# Reshaping a minibinder for a DUF4174 domain-containing protein

The only tryptophan in this target, a DUF4174 domain-containing protein from Flavobacteriaceae, sits in a loop at a site that mixes hydrophobic and charged side chains. The binder is a 63-residue miniprotein with two helices. Every complex here is a computer model, and every outcome is a prediction drawn from those models.

Target sequence: MRQRLLLIIVFLLMNSMLQAQDLKDFRWKNRILLIMEPEGDLTKGKDQIELFSVYEQEMTERDLIIFVYDGKTMRDKTMKKLSSNVQNIPYKNFQGLILIGKDGGVKFKEGFTIDPMLIFEIIDSMPMRQSEIKNTP

Starting binder: SPPPPLSEGEKAALFKKFLAELKVLFDRLDKAEAEGNKEEEEALVAETLKKTYIYIAQANPGQ

The two are predicted to dock like this:
Amino acid sequence: MRQRLLLIIVFLLMNSMLQAQDLKDFRWKNRILLIMEPEGDLTKGKDQIELFSVYEQEMTERDLIIFVYDGKTMRDKTMKKLSSNVQNIPYKNFQGLILIGKDGGVKFKEGFTIDPMLIFEIIDSMPMRQSEIKNTP
Amino acid sequence: SPPPPLSEGEKAALFKKFLAELKVLFDRLDKAEAEGNKEEEEALVAETLKKTYIYIAQANPGQ
């Protein structure tokens, strides 16, 4: 158990350096929660969106927006198509959630289904988020 | 605008704290595994992964 968990931790540390270049328009404006379901079914993705639906204030406070990828098209949480270059999306075959920070870096990547409070706790640990809180009137 | 970068001392302190937390969690995981306590094993794996993501968030400037 210990060795396997240690390898996972090292892997997470190394993968934290990846960037999501196709989403540059949101750099330094928004954090992105990318819901990945590349088979186009979106059953788990819609369930995940529903879990976040009761946290609109928490998402707004953290500049956190949801995009959904079905393997072909990037959409917002209302399923409206986005004008985005999906060719550079990392982990195109991944099924789960990817959190992208304001710097464009991947901060979290795990399979469905994720408690929204975990996402908020991770964001609140970020130095930029802590600075935002201090600067809120 | 992004926050100022962490100093080398601050980075080292964060990493030392993270390693100390990992050691405690791994020792608890070894005990739970030896006792056959699967519920505690699963909880400790989840807590360990959470602490790892929190460390990543704290250590990477410009998030």
């Amino acid at each position: 158990m210990r060795q396997r968990l240690l390898l996972i931790i090292v892997f997470l540390l190394m993968n934290s350096m990846l960037q999501a270049q196709d989403l540059k328009d949101f750099r330094w404006k928004n954090r992105i929660l990318l819901i990945m379901e590349p088979e186009g079914d979106l059953t788990k993705g819609k369930d995940q969106i529903e879990l976040f639906s009761v946290y609109e204030q928490e998402m707004t406070e953290r500049d956190l927006i949801i995009f959904v990828y079905d393997g072909k098209t990037m959409r917002d949480k209302t399923m409206k198509k986005l004008s985005s270059n999906v060719q550079n999306i990392p982990y195109k075959n991944f099924q789960g959630l990817i959190l992208i920070g304001k710097d464009g870096g991947v901060k979290f990547k795990e399979g469905f289904t994720i408690d929204p409070m975990l996402i908020f706790e991770i964001i609140d640990s970020m130095p930029m988020r802590q600075s935002e809180i201090k600067n809120t009137p | 605008s992004p926050p100022p970068p962490l100093s080398e001392g601050e980075k080292a302190a964060l990493f030392k704290k993270f390693l100390a937390e990992l050691k405690v969690l791994f020792d608890r995981l070894d005990k739970a595994e030896a006792e056959g306590n699967k519920e505690e094993e699963e909880a400790l794996v989840a807590e360990t992964l959470k602490k790892t993501y929190i460390y990543i968030a704290q250590a990477n400037p410009g998030q």

Each variant is made from, and compared with, the best design so far, called the baseline. All swaps are in the binder, which starts without a reliable modeled pose.

## 1. Phe26→Met and Leu44→Val

Making one swap in each helix, Phe26→Met and Leu44→Val, is predicted to be neutral. Both keep a hydrophobic side chain, and neither design settles into a dependable pose, so there are no contacts to compare. The starting design remains the baseline.

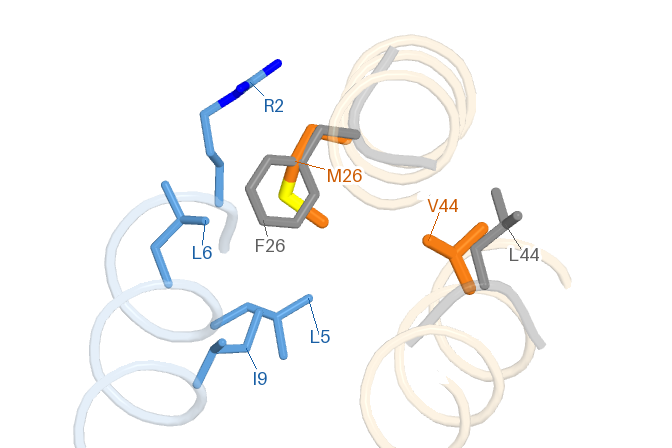
Phe26→Met and Leu44→Val near target Arg2, Leu5, Leu6 and Ile9, with old side chains gray, new ones orange and target residues blue. Throughout, dashed lines are the polar contacts of just the one model drawn; some don't hold up in repeat predictions, and the text doesn't count them.

## 2. Lys50→Arg, Ile56→Val and Gln63→Asp

Together, Lys50→Arg, Ile56→Val and Gln63→Asp give a better predicted binder, and a clear pose emerges. In the second helix, Arg50 lies against target Leu118 and forms a salt bridge with Glu121, while Val56 grazes target Leu12 and Leu13.

Asp63, the binder's last residue, pairs with target Arg31, touches Met126 and Met128, and hydrogen-bonds with Lys102 and Asp103, although the like-charged Glu132 is close. The new charge pairs plausibly anchor the binder, but no swap can be credited alone. All three carry forward.

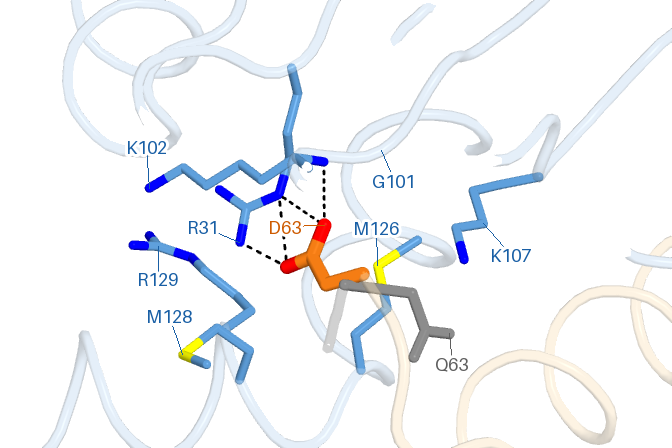
Gln63→Asp among target Arg31, Lys102, Met126 and Met128.

## 3. Phe26→Tyr and Tyr53→His

Combining Phe26→Tyr with Tyr53→His scores below the baseline, and the pose becomes uncertain. Phe26 had rested on target Arg2, Leu5, Leu6 and Ile9. Tyr53 had contacted target Leu12, Lys107, Phe108 and Ile122, hydrogen-bonding to Glu110 and the Lys109 backbone. A shorter histidine may not span that pocket, though either swap could be responsible. Both are dropped.

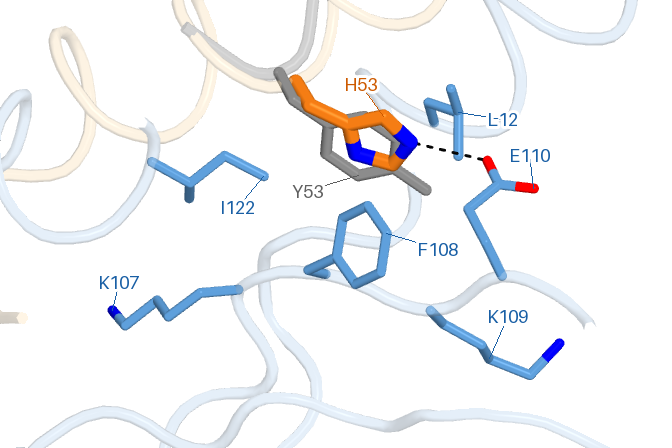
Tyr53→His beside target Leu12, Phe108, Lys109, Glu110 and Ile122.

## 4. Thr52→Met and Asp63→Arg

The pair Thr52→Met and Asp63→Arg is predicted to be deleterious, leaving no dependable pose. Methionine may crowd target Ile9 and Leu12, where the compact Thr52 sat. Arginine at 63 would face target Arg31 with a like charge instead of forming a salt bridge. The baseline stands.

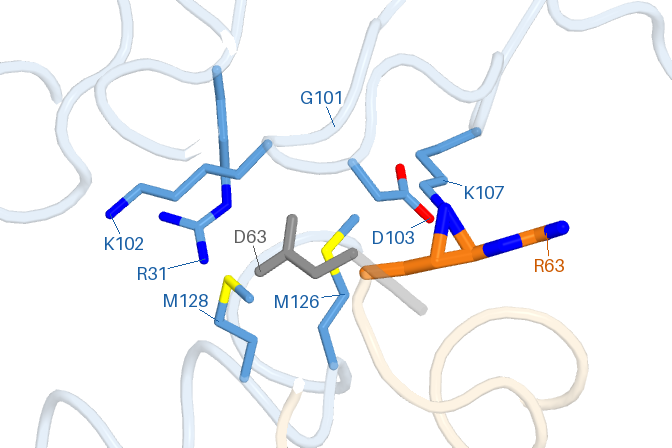
Asp63→Arg near target Arg31, Lys102 and Asp103.

## 5. Phe26→Trp

With Phe26→Trp, the design scores about level with the baseline. The larger ring still meets target Arg2, Leu5 and Leu6, but both it and binder Leu22 lose touch with Ile9. Meanwhile, binder Glu33 gains a salt bridge to target Arg2. These changes may cancel, and Phe26 is retained.

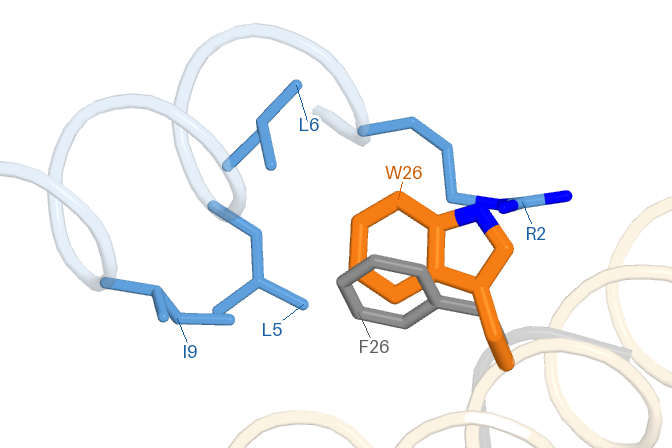
Phe26→Trp against target Arg2, Leu5, Leu6 and Ile9.

## 6. Leu19→Arg

Leu19→Arg, in the first helix, is predicted to be beneficial. Neither side chain makes a lasting contact with the target, so the interface does not explain the gain. Arg19 joins the baseline.

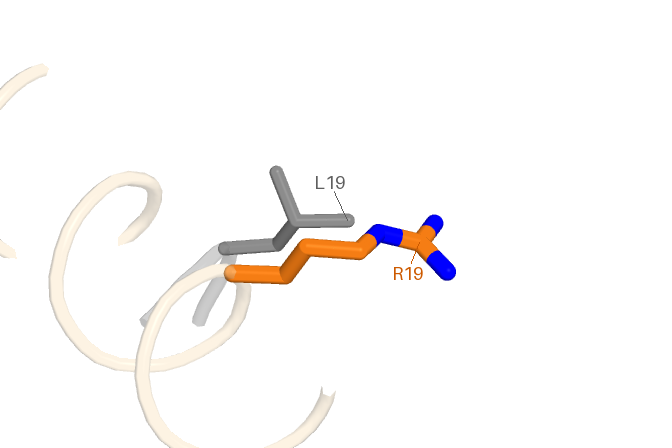
Leu19→Arg, with no target residue close enough to be drawn.

## 7. Arg50→Met

Arg50→Met makes a much poorer predicted binder, with no reliable pose. Methionine could offer a hydrophobic surface to target Leu118, but cannot reproduce the salt bridge to Glu121. This single swap suggests that the positive charge matters, and Arg50 stays.

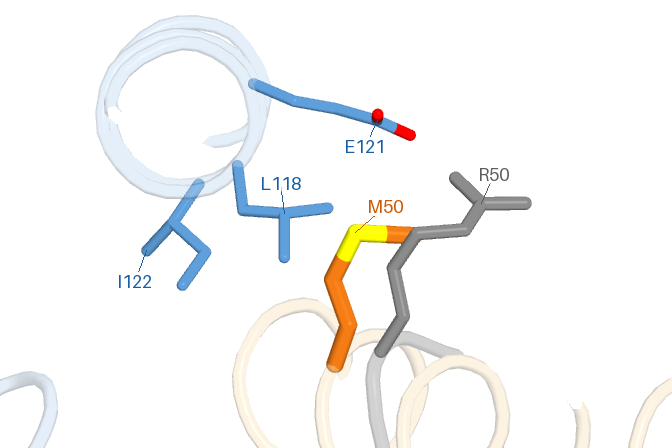
Arg50→Met beside target Leu118, Glu121 and Ile122.

## 8. Ala57→Glu

After Ala57→Glu, the design scores far below the baseline and loses its defined pose. The alanine methyl group sat against target Ser125. Glutamate probably lacks room there, and would also bring negative charge near target Glu121. The swap is discarded.

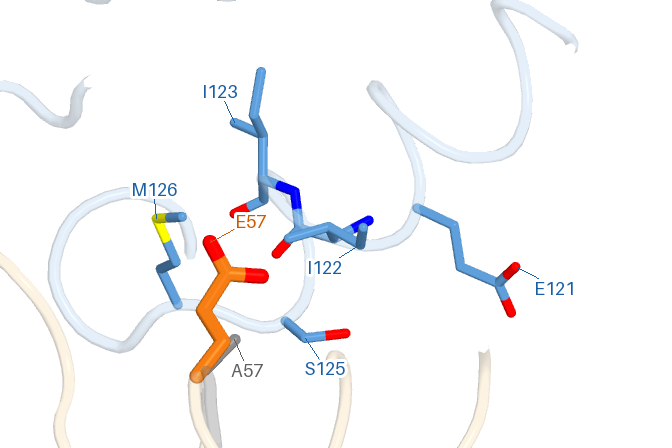
Ala57→Glu laid onto the earlier pose, near target Glu121, Ile122, Ser125 and Met126.

## 9. Pro3→Tyr, Glu42→Arg and Asp63→Gln

The set Pro3→Tyr, Glu42→Arg and Asp63→Gln is predicted to be strongly deleterious, and the binder can no longer be placed reliably. Pro3 had nestled against target Pro127 and Met128, whereas Glu42 had no lasting partner. Uncharged glutamine cannot keep the salt bridge from position 63 to target Arg31. The loss cannot be divided among the swaps, and none is kept.

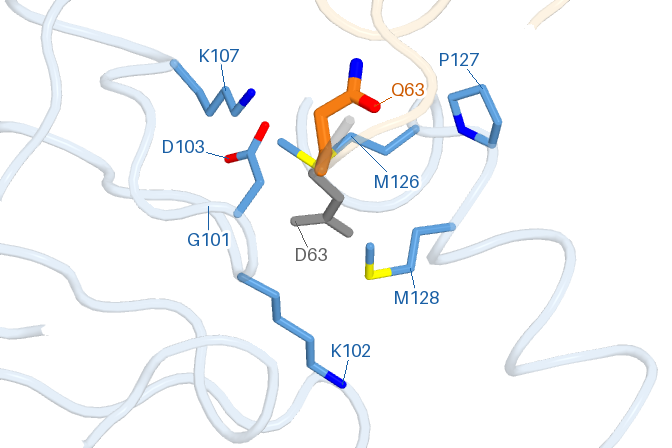
Asp63→Gln near target Lys102, Asp103, Met126 and Met128.

## 10. Phe26→Glu

Phe26→Glu scores above the baseline. The pose shifts, and Glu26 touches target Gln3 and Leu6 in place of the ring's broader contact. Binder Leu49 now reaches target Glu110 and Thr52 reaches Val10. In exchange, binder Asp30 gives up its salt bridge to target Arg2, and Val45 and Thr48 leave Leu5.

An acid may suit the nearby positive charges of target Arg2 and Arg4, although Glu26 forms no salt bridge and the shift itself could account for the gain. Glu26 carries forward.

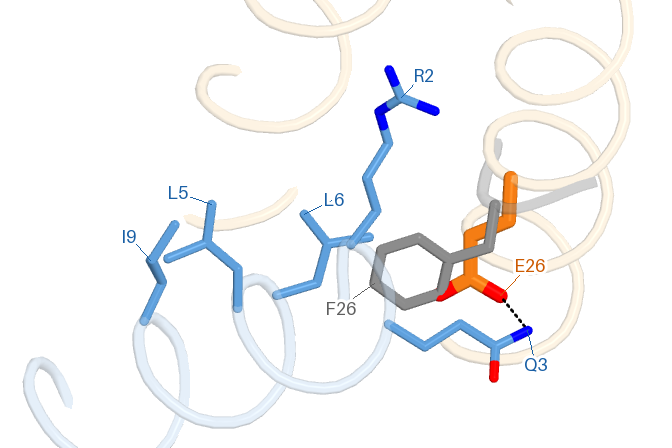
Phe26→Glu alongside target Arg2, Gln3, Leu5, Leu6 and Ile9.

## 11. Asp63→Val

On its own, Asp63→Val yields a poorer predicted binder. Valine only brushes target Asp103. The salt bridge to Arg31, the hydrogen bonds with Lys102 and Asp103, and the methionine contacts all disappear. The aspartate's interactions evidently outweigh any repulsion from target Glu132, and it is retained.

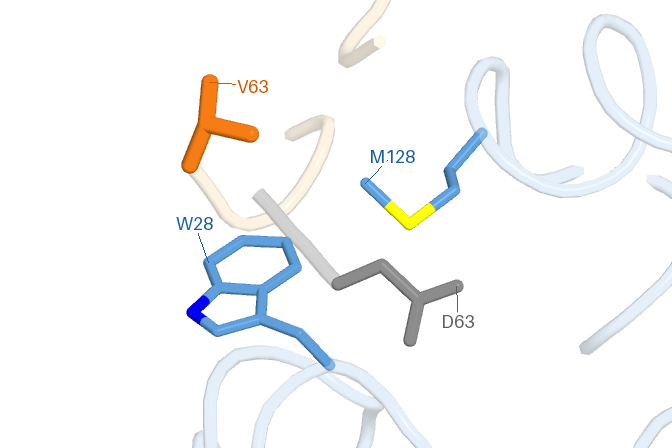
Asp63→Val with the old binder laid onto the new pose, showing target Trp28 and Met128.

## 12. Glu26→Arg

Reversing a charge with Glu26→Arg is predicted to be highly deleterious, and no clear pose survives. Glu26 had lain against target Gln3 and Leu6. Repulsion from target Arg2 and Arg4 is a likelier cause than size, since the bulky tryptophan was tolerated here earlier. The baseline keeps Glu26.

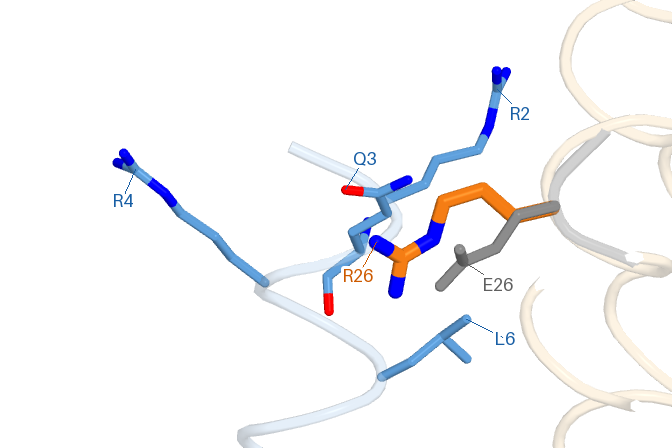
Glu26→Arg laid onto the earlier pose, beside target Arg2, Gln3, Arg4 and Leu6.

## 13. Glu33→Tyr

For Glu33→Tyr, the predicted effect is neutral. The salt bridge to target Arg2 goes, and tyrosine finds no steady partner. The pose also shifts, separating binder Thr52 from target Val10. This salt bridge therefore seems dispensable, but with nothing gained, Glu33 remains.

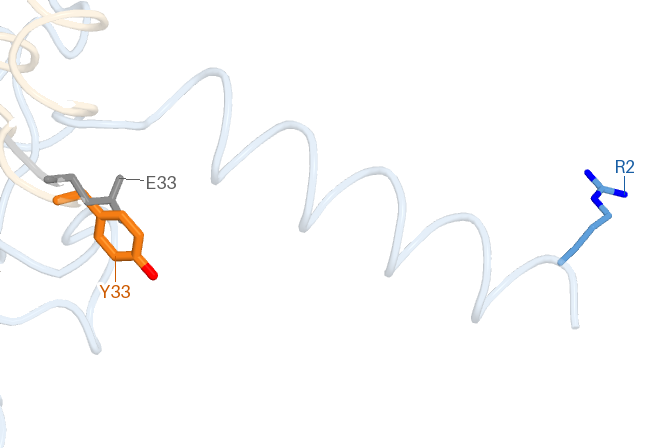
Glu33→Tyr next to target Arg2.

## 14. Glu26→Arg and Leu29→Ser

Glu26→Arg together with Leu29→Ser scores far below the baseline, without a trustworthy pose. Leu29 had leaned on target Arg2, which a small serine may not reach. Because Arg26 alone already causes a large predicted loss, the serine's own effect is unknown. Neither is adopted.

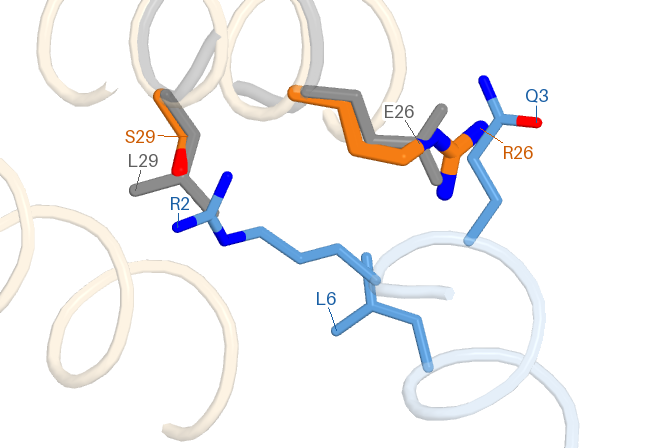
Glu26→Arg and Leu29→Ser laid onto the earlier pose, near target Arg2, Gln3 and Leu6.

## 15. Tyr53→Leu, Ile54→Leu and Asp63→Tyr

A much poorer predicted binder results from Tyr53→Leu, Ile54→Leu and Asp63→Tyr, and its placement is uncertain. Leucine at 53 lacks the ring and hydroxyl that suited the pocket around target Phe108, Lys109 and Glu110. The swap at 54 reshapes a side chain touching target Glu121, and tyrosine at 63 has no charge to offer Arg31. Any of these could contribute, and all are dropped.

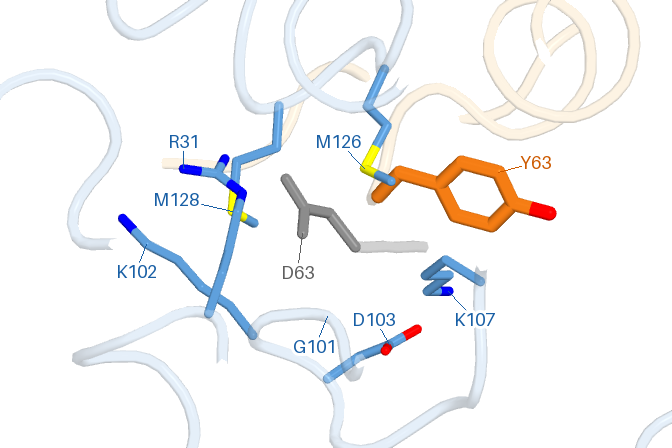
Asp63→Tyr laid onto the earlier pose, among target Arg31, Lys102, Asp103, Met126 and Met128.

## 16. Thr48→Gln and Ala59→Met

In the second helix, Thr48→Gln plus Ala59→Met is predicted to be beneficial. Thr48 only skimmed target Leu6, whereas the longer Gln48 rests against Leu5. Position 59 has no steady target contact before or after.

The pose shifts, bringing binder Phe18 onto target Ile9 and Tyr53 onto Ile8 and Leu12, while Thr52 leaves Val10. A closer fit to this hydrophobic helix may explain the gain, though neither swap is tested alone. Both enter the baseline.

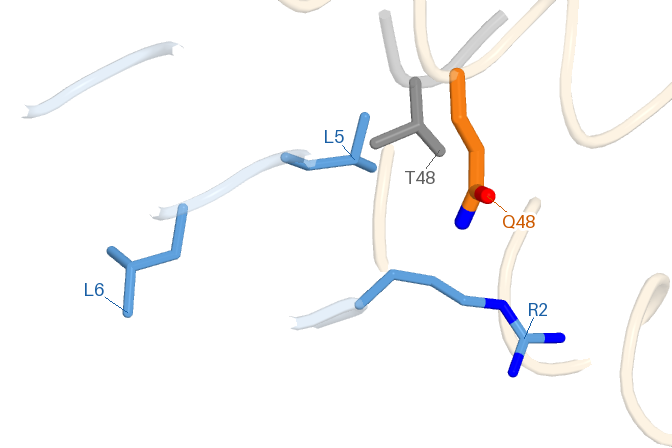
Thr48→Gln beside target Arg2, Leu5 and Leu6.

## 17. Val56→Ile and Asp63→Gln

Restoring two starting residues with Val56→Ile and Asp63→Gln scores below the baseline. Ile56 keeps target Leu12 but loses Ile9. Gln63 still hydrogen-bonds through its backbone to target Lys102 and Asp103 and touches Met126, but loses Arg31 and Met128. The missing salt bridge fits the earlier results at 63, although Ile56 may share responsibility. Neither swap is kept.

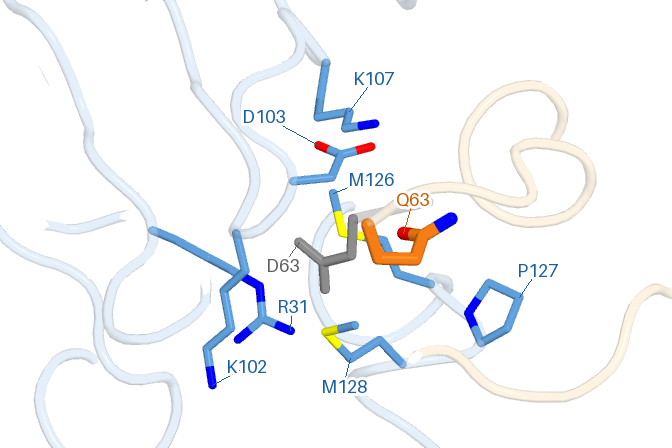
Asp63→Gln among target Arg31, Lys102, Asp103, Met126 and Met128.

## The resulting design

The best design is variant 16, a far better predicted binder than the start, with a confidently modeled interface. It carries Leu19→Arg, Phe26→Glu, Thr48→Gln, Lys50→Arg, Ile56→Val, Ala59→Met and Gln63→Asp.

Final binder: SPPPPLSEGEKAALFKKFRAELKVLEDRLDKAEAEGNKEEEEALVAEQLRKTYIYVAQMNPGD

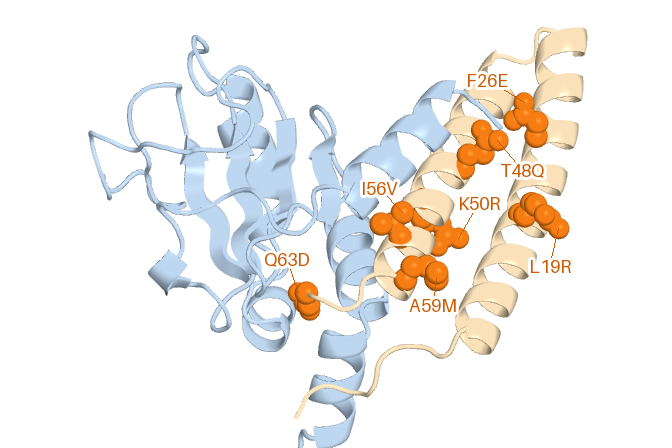
The final complex, with the target pale blue, the binder pale orange and side chains that differ from the start as orange spheres.

## What this target wants from a binder

The predictions favor two charged anchors on the binder: Arg50 facing target Glu121, and Asp63 facing target Arg31 while hydrogen-bonding with Lys102 and Asp103. They also favor a small side chain at 57, against target Ile122 and Ser125. Single swaps support all three positions.

Tyr53 appears to suit the pocket between the target's helices and the strand bearing Phe108 to Glu110, though it was only replaced alongside other swaps. Binder Phe18, Gln48, Thr52 and Val56 cover the hydrophobic helix around target Leu5, Ile9 and Leu12. Glutamate is preferred at 26 and arginine at 19, although neither has a steady contact in the final model.

The predictions argue against removing either anchor's charge, placing a long acidic side chain at 57, or putting arginine at 26 near the target's positively charged amino terminus.